Engineer: A tyrosine sits on a strand of this site, near phenylalanines and a loop rich in basic residues. The target is a DUF4279 domain-containing protein from Gammaproteobacteria.

Its sequence is: MPDYKFCVSLNISHPNMEVEMITEQLSIQPTSLHNVGDLRVTKHGRILSGTYEDMRWSLDLCHGDRLDAEFVLFEDFISSKNAELEKHKSFFEKIRSSGGTVEYFVGWFSVGSINMNIYLEPPLLKSAADLGITIVLCAYPED

The starting minibinder is: SKRKFTASDEELKEKARYVFKIVKEHSPELAAFSDDEVESVIEQAMSEDNKEEVINYIEDFIEEYLDPDHFKFLYDRITDILSS

Analyst: All structures and outcomes here are computed predictions, and real binding may differ. Binder helix 4 lies along the target loop from Arg40 to Ser49. Helix 5 meets the strands carrying Phe105, Phe109 and that tyrosine, Tyr140. Each step alters the best binder so far, the incumbent, and is judged against it.

Engineer: What do p.Glu63Ala and p.Asp69Val do?

Analyst: They are expected to hurt badly. Binder Glu63 rests against target Thr42 and Leu48, while Asp69 forms a salt bridge with target Arg56. Alanine has less reach and valine no charge, but the variant cannot be placed reliably, so the cause is uncertain.

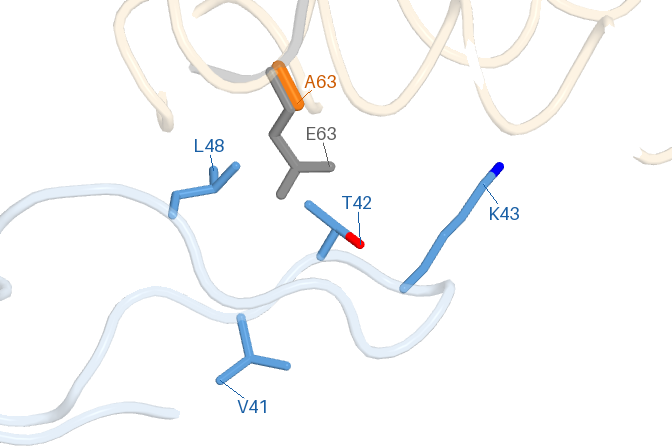
Here p.Glu63Ala is overlaid on the earlier pose near target Thr42 and Leu48, with the old side chain gray, the new orange and the target blue. Dashes in these pictures mark polar contacts in a single prediction; the text counts only contacts that most of the models share.

Engineer: And p.Asn56Glu with p.Phe73Tyr?

Analyst: That pair is expected to hurt. Binder position 56 loses its hydrogen bond to target His44. The ring at 73 keeps target Phe109 and Tyr140 but leaves Cys7, Phe105 and Gly107, perhaps because a hydroxyl suits that nonpolar patch poorly.

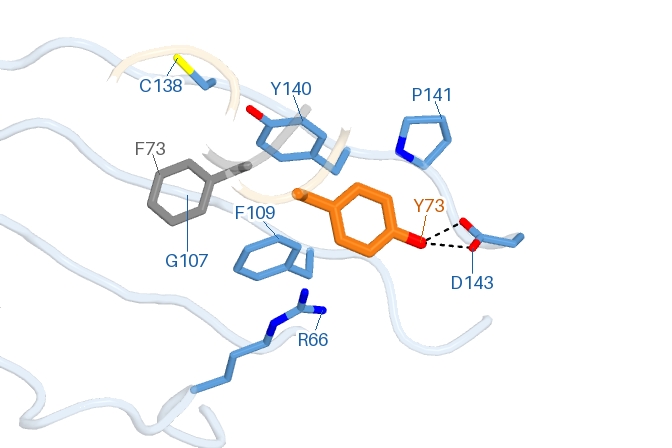
The p.Phe73Tyr substitution appears with target Gly107, Phe109 and Tyr140.

Engineer: What about p.Glu59His and p.Asp76Trp?

Analyst: Expect them to hurt greatly. Binder Glu59 touches target His44, and Asp76 pairs with target Arg66. Removing acids facing a basic surface may be costly, though no dependable pose emerges to show it.

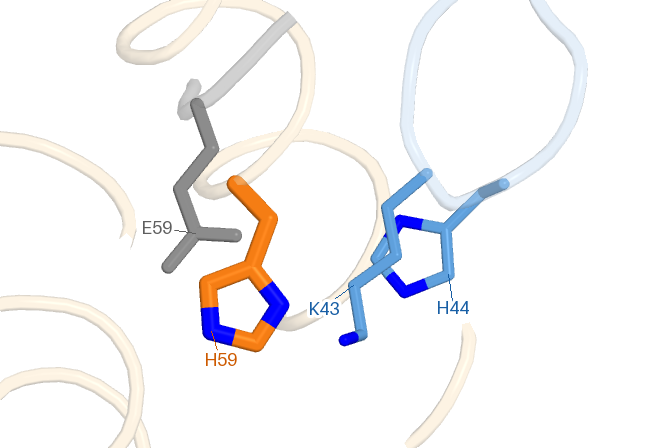
Target Lys43 and His44 are drawn beside p.Glu59His.

Engineer: How do p.His70Asn and p.Leu74Tyr fare?

Analyst: They are expected to hurt. Binder Asn70 gains a hydrogen bond to target Tyr140, while position 74 trades its backbone bond to that residue for packing. Binder Glu64 also loses its salt bridge to target Arg40, which may offset the gains.

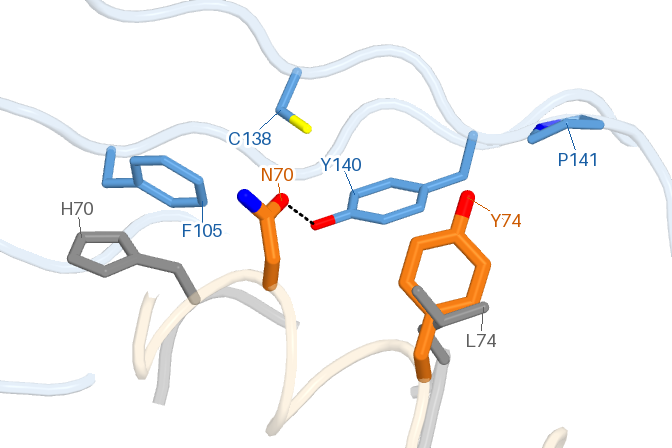
With the old binder overlaid on the new pose, p.His70Asn and p.Leu74Tyr appear near target Phe105 and Tyr140.

Engineer: And p.Phe73Asn alone?

Analyst: It is expected to hurt severely. The binder's ring lies against target Cys7, Phe105, Gly107, Phe109 and Tyr140, and with a small polar amide there, the pose becomes uncertain. This incumbent seems to depend on that nonpolar contact.

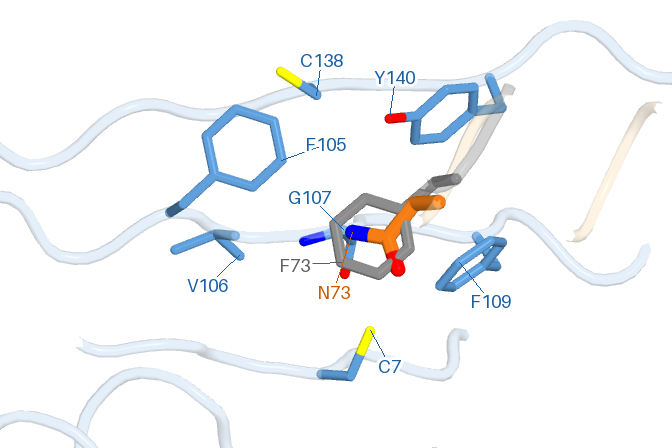
Target Cys7, Phe105, Phe109 and Tyr140 surround p.Phe73Asn.

Engineer: What comes of p.Phe61Glu with p.Glu63Asp?

Analyst: This step is expected to hurt, although binder Glu61 gains a salt bridge to target Arg46. The shorter Asp63 no longer reaches target Leu48, and losing Phe61 might loosen the binder's own packing.

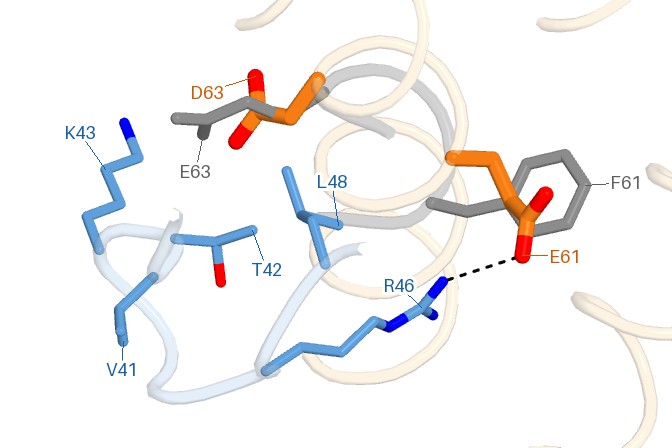
Both p.Phe61Glu and p.Glu63Asp are shown with target Thr42, Arg46 and Leu48.

Engineer: How about p.Tyr57Asp with p.Glu63Gln?

Analyst: These are expected to help, and both enter the incumbent. Binder Asp57 only grazes target Arg46. Gln63, whose amide can donate a hydrogen bond, engages the backbone of target Lys43. Elsewhere, binder His26 meets target Tyr140 and Asp69 bonds to target Asn11, though Glu64 loses its salt bridge. Neither substitution can take sole credit.

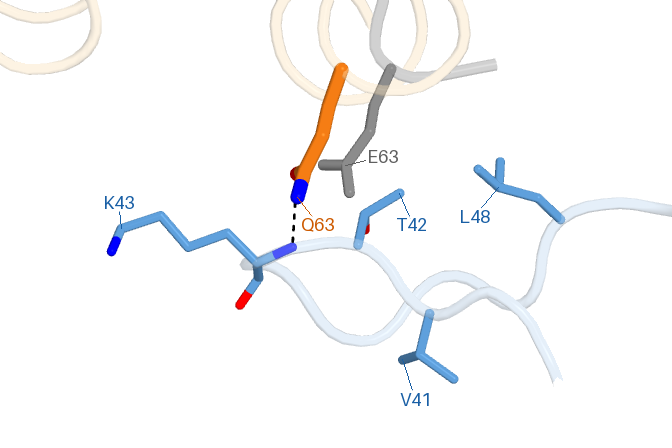
The p.Glu63Gln substitution is drawn beside target Thr42, Lys43 and Leu48.

Engineer: What does p.Lys51Leu do?

Analyst: It is expected to help and is carried forward. Neither residue at this helix 4 position holds a lasting contact with the target, so the interface does not explain the gain.

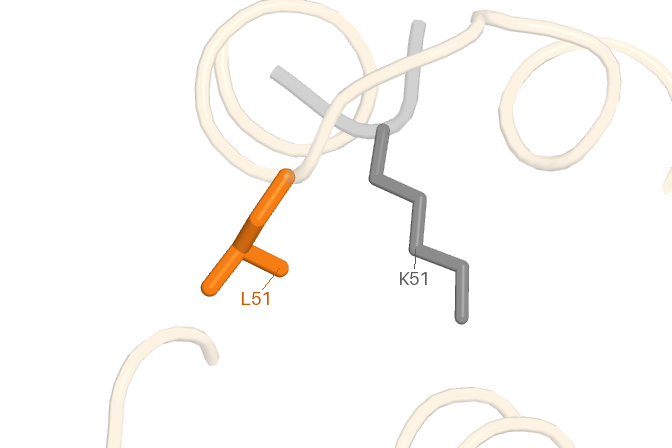
No target residue is near enough to draw beside p.Lys51Leu.

Engineer: And p.Asp69Asn with p.Phe73Asn?

Analyst: Together they are expected to hurt badly, leaving no trustworthy pose. The binder gives up both the charge facing target Arg56 and the ring covering the nonpolar patch, and either loss could matter.

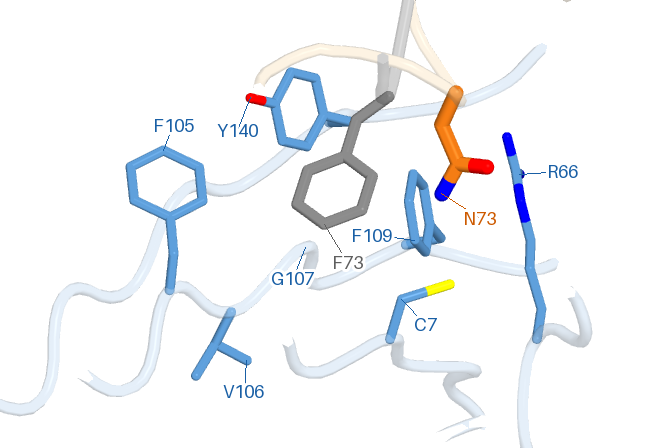
Overlaid on the earlier pose, p.Phe73Asn appears among target Phe105, Phe109 and Tyr140.

Engineer: What of p.Glu64Leu and p.His70Ile?

Analyst: They are expected to hurt heavily. Binder Glu64 lies against target Leu48, while His70 touches target Cys138 and hydrogen-bonds to Tyr140. Isoleucine's side chain cannot make that bond, but the variant's placement is too doubtful to assign blame.

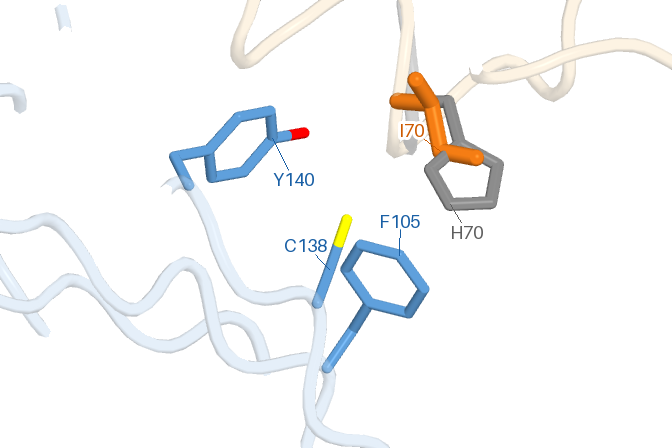
Target Phe105, Cys138 and Tyr140 frame p.His70Ile.

Engineer: How do p.His26Tyr and p.Asp57Tyr fare?

Analyst: The pair is expected to help, giving a new incumbent. On binder helix 1, Tyr26 keeps the contact with target Tyr140, adds Cys138 and hydrogen-bonds to the backbone of Ala139. Position 57 reverts to tyrosine, surrendering a salt bridge that Asp57 by now makes with target Arg46. The longer reach of Tyr26 is a plausible cause, though this step does not isolate it.

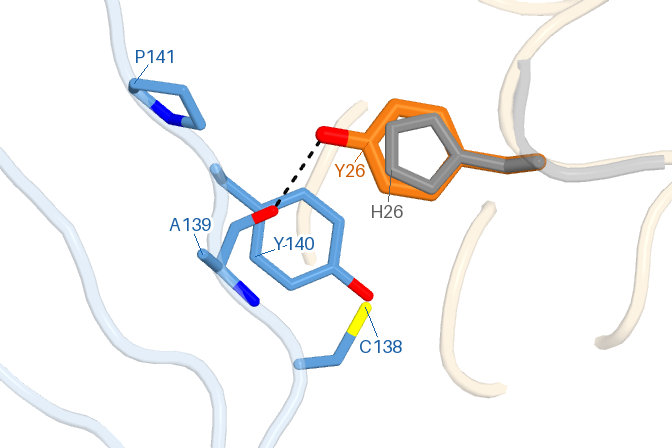
The p.His26Tyr substitution appears beside target Cys138, Ala139 and Tyr140.

Engineer: And p.Val54Ala with p.Phe73Asn?

Analyst: They are expected to make little difference, so the incumbent stays. Binder position 54 is off the interface, and Asn73 still touches target Phe109 and Tyr140 and keeps a backbone bond to Arg66. Perhaps Tyr26 now steadies this region enough to tolerate asparagine, but Ala54 could also contribute.

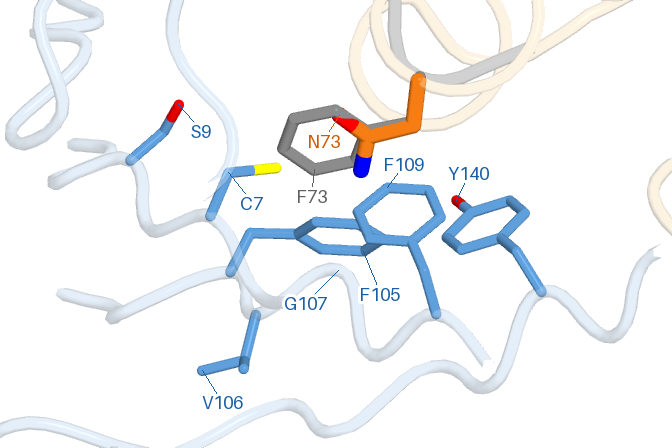
Target Cys7, Phe105, Phe109 and Tyr140 are drawn around p.Phe73Asn.

Engineer: What about p.Tyr26Ala and p.Glu59Asp?

Analyst: Expect them to hurt greatly. Binder Ala26 loses touch with target Cys138, Ala139 and Tyr140, while Asp59 still meets target His44 but without the hydrogen bond. Both side chains may simply be too short.

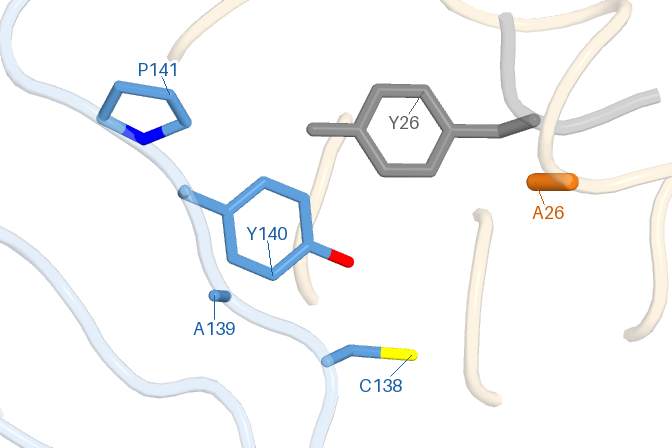
Here p.Tyr26Ala is shown with target Cys138, Ala139 and Tyr140.

Engineer: What happens with p.Asp60Gly?

Analyst: It is expected to hurt severely. The binder's Asp60 hydrogen-bonds to target Thr42 and nestles against His44 and Arg46, whereas glycine hardly reaches that loop. Its flexibility may also weaken helix 4.

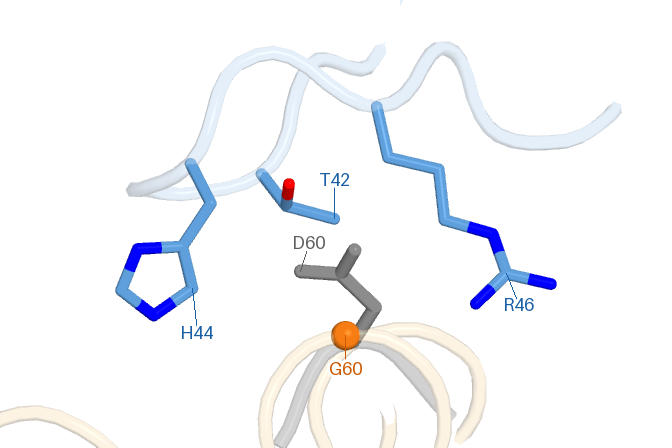
Target Thr42, His44 and Arg46 surround p.Asp60Gly.

Engineer: And p.Glu11Lys?

Analyst: No real change is expected, and it is not kept. This helix 1 position makes no stable target contact with either charge.

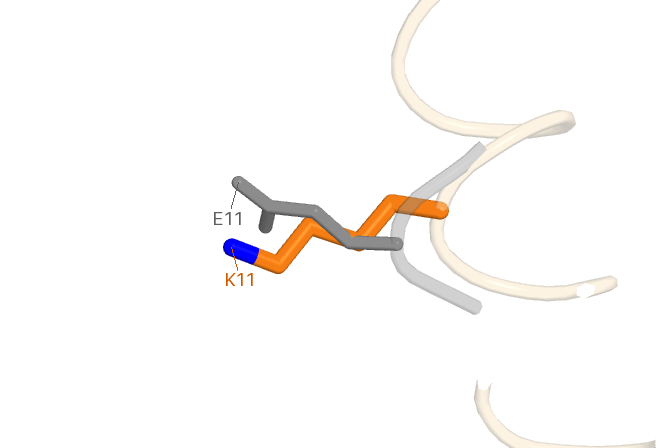
The p.Glu11Lys substitution appears with no target residue in range.

Engineer: What about p.Ser83Thr?

Analyst: It is expected to be neutral, so the incumbent stands. The extra methyl group sits near the binder's end, where neither residue engages the target.

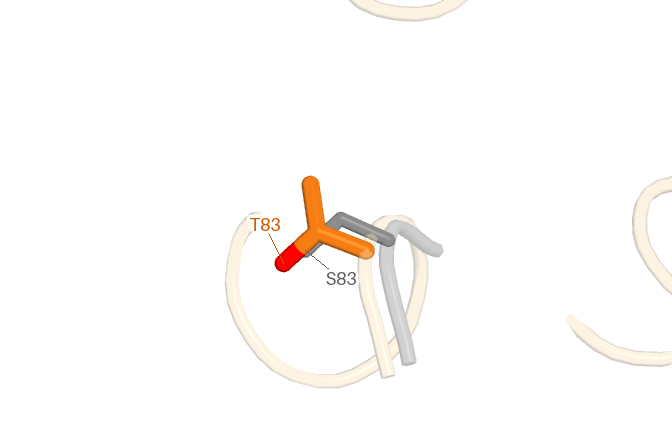
No target residue lies close enough to show with p.Ser83Thr.

Engineer: How do p.His70Tyr and p.Phe73Ile fare?

Analyst: They are expected to hurt badly. Binder Tyr70 touches target Phe105 but loses the hydrogen bond to Tyr140, and the branched Ile73 misses target Cys7 and Gly107. Binder Tyr26 also lets go of target Cys138 and Ala139, suggesting that the larger ring at 70 may crowd it.

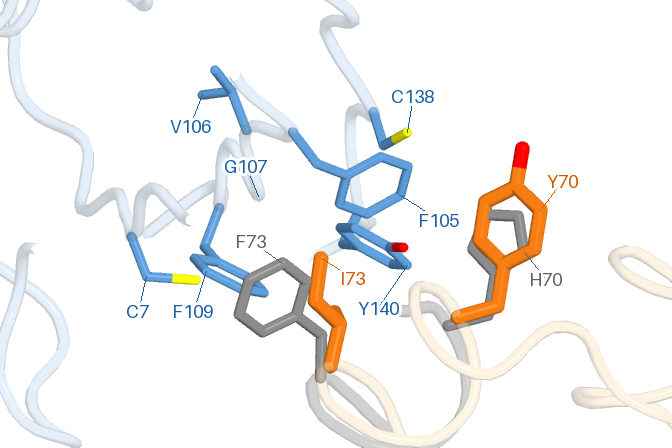
Both p.His70Tyr and p.Phe73Ile appear with target Phe105, Phe109, Cys138 and Tyr140.

Engineer: And p.Glu64Ser with p.Tyr75Asn?

Analyst: This step is expected to hurt. Binder Ser64 retains target Arg40 and Leu48, and Asn75 still meets target Lys43. Binder Phe73 loses its backbone bond to target Arg66, but other bonds form, so the contacts offer no clear explanation.

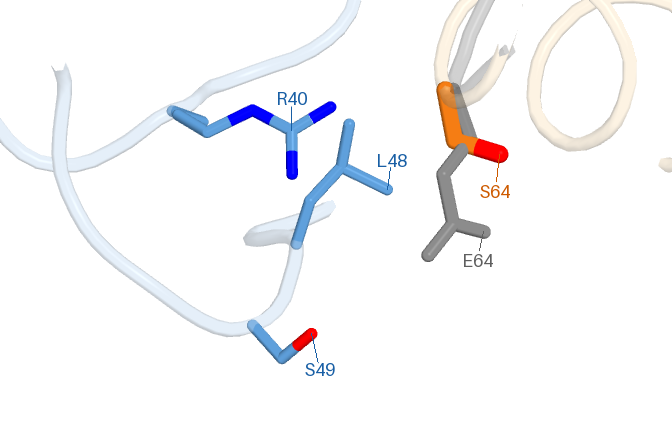
Target Arg40, Leu48 and Ser49 are drawn beside p.Glu64Ser.

Engineer: Which design comes out best?

Analyst: The one carrying p.His26Tyr, p.Lys51Leu and p.Glu63Gln, which together are expected to help greatly relative to the start.

Its sequence is: SKRKFTASDEELKEKARYVFKIVKEYSPELAAFSDDEVESVIEQAMSEDNLEEVINYIEDFIQEYLDPDHFKFLYDRITDILSS

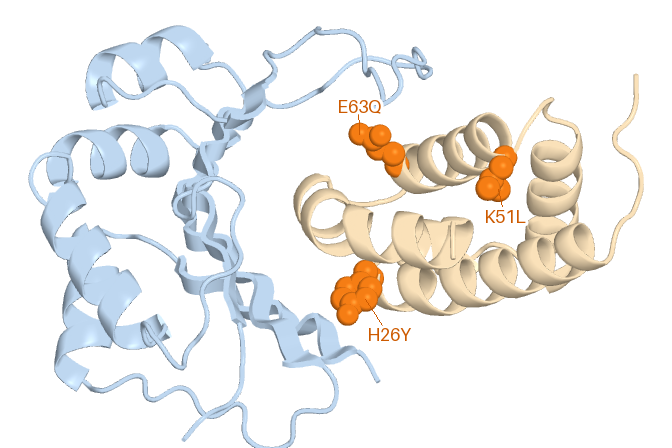
The whole complex shows the target in pale blue and the binder in pale orange, with side chains that differ from the start as orange spheres.

Engineer: So what does this target want from a binder?

Analyst: On the strands around target Tyr140, the predictions favor rings: binder Tyr26 reaching the target backbone, His70 offering a hydrogen bond, and Phe73 covering the nonpolar patch. No replacement at 73 comes out ahead, though asparagine is tolerated in one later background. Nearby, they favor complementary charges, with binder Asp69 facing target Arg56 and binder Lys72 facing the target's Asp60.

Along the basic loop, they favor polar side chains with enough reach: binder Asn56 and Glu59 at target His44, binder Asp60 at target Thr42, and binder Gln63 at the backbone of target Lys43, with binder Glu64 alongside. Leucine is preferred at binder position 51 for reasons the contacts leave open.

The clearest thing to avoid is glycine at binder position 60. Shortening 26 and 59, removing the charge at 69 and replacing His70 are also disfavored, although that evidence comes from paired substitutions.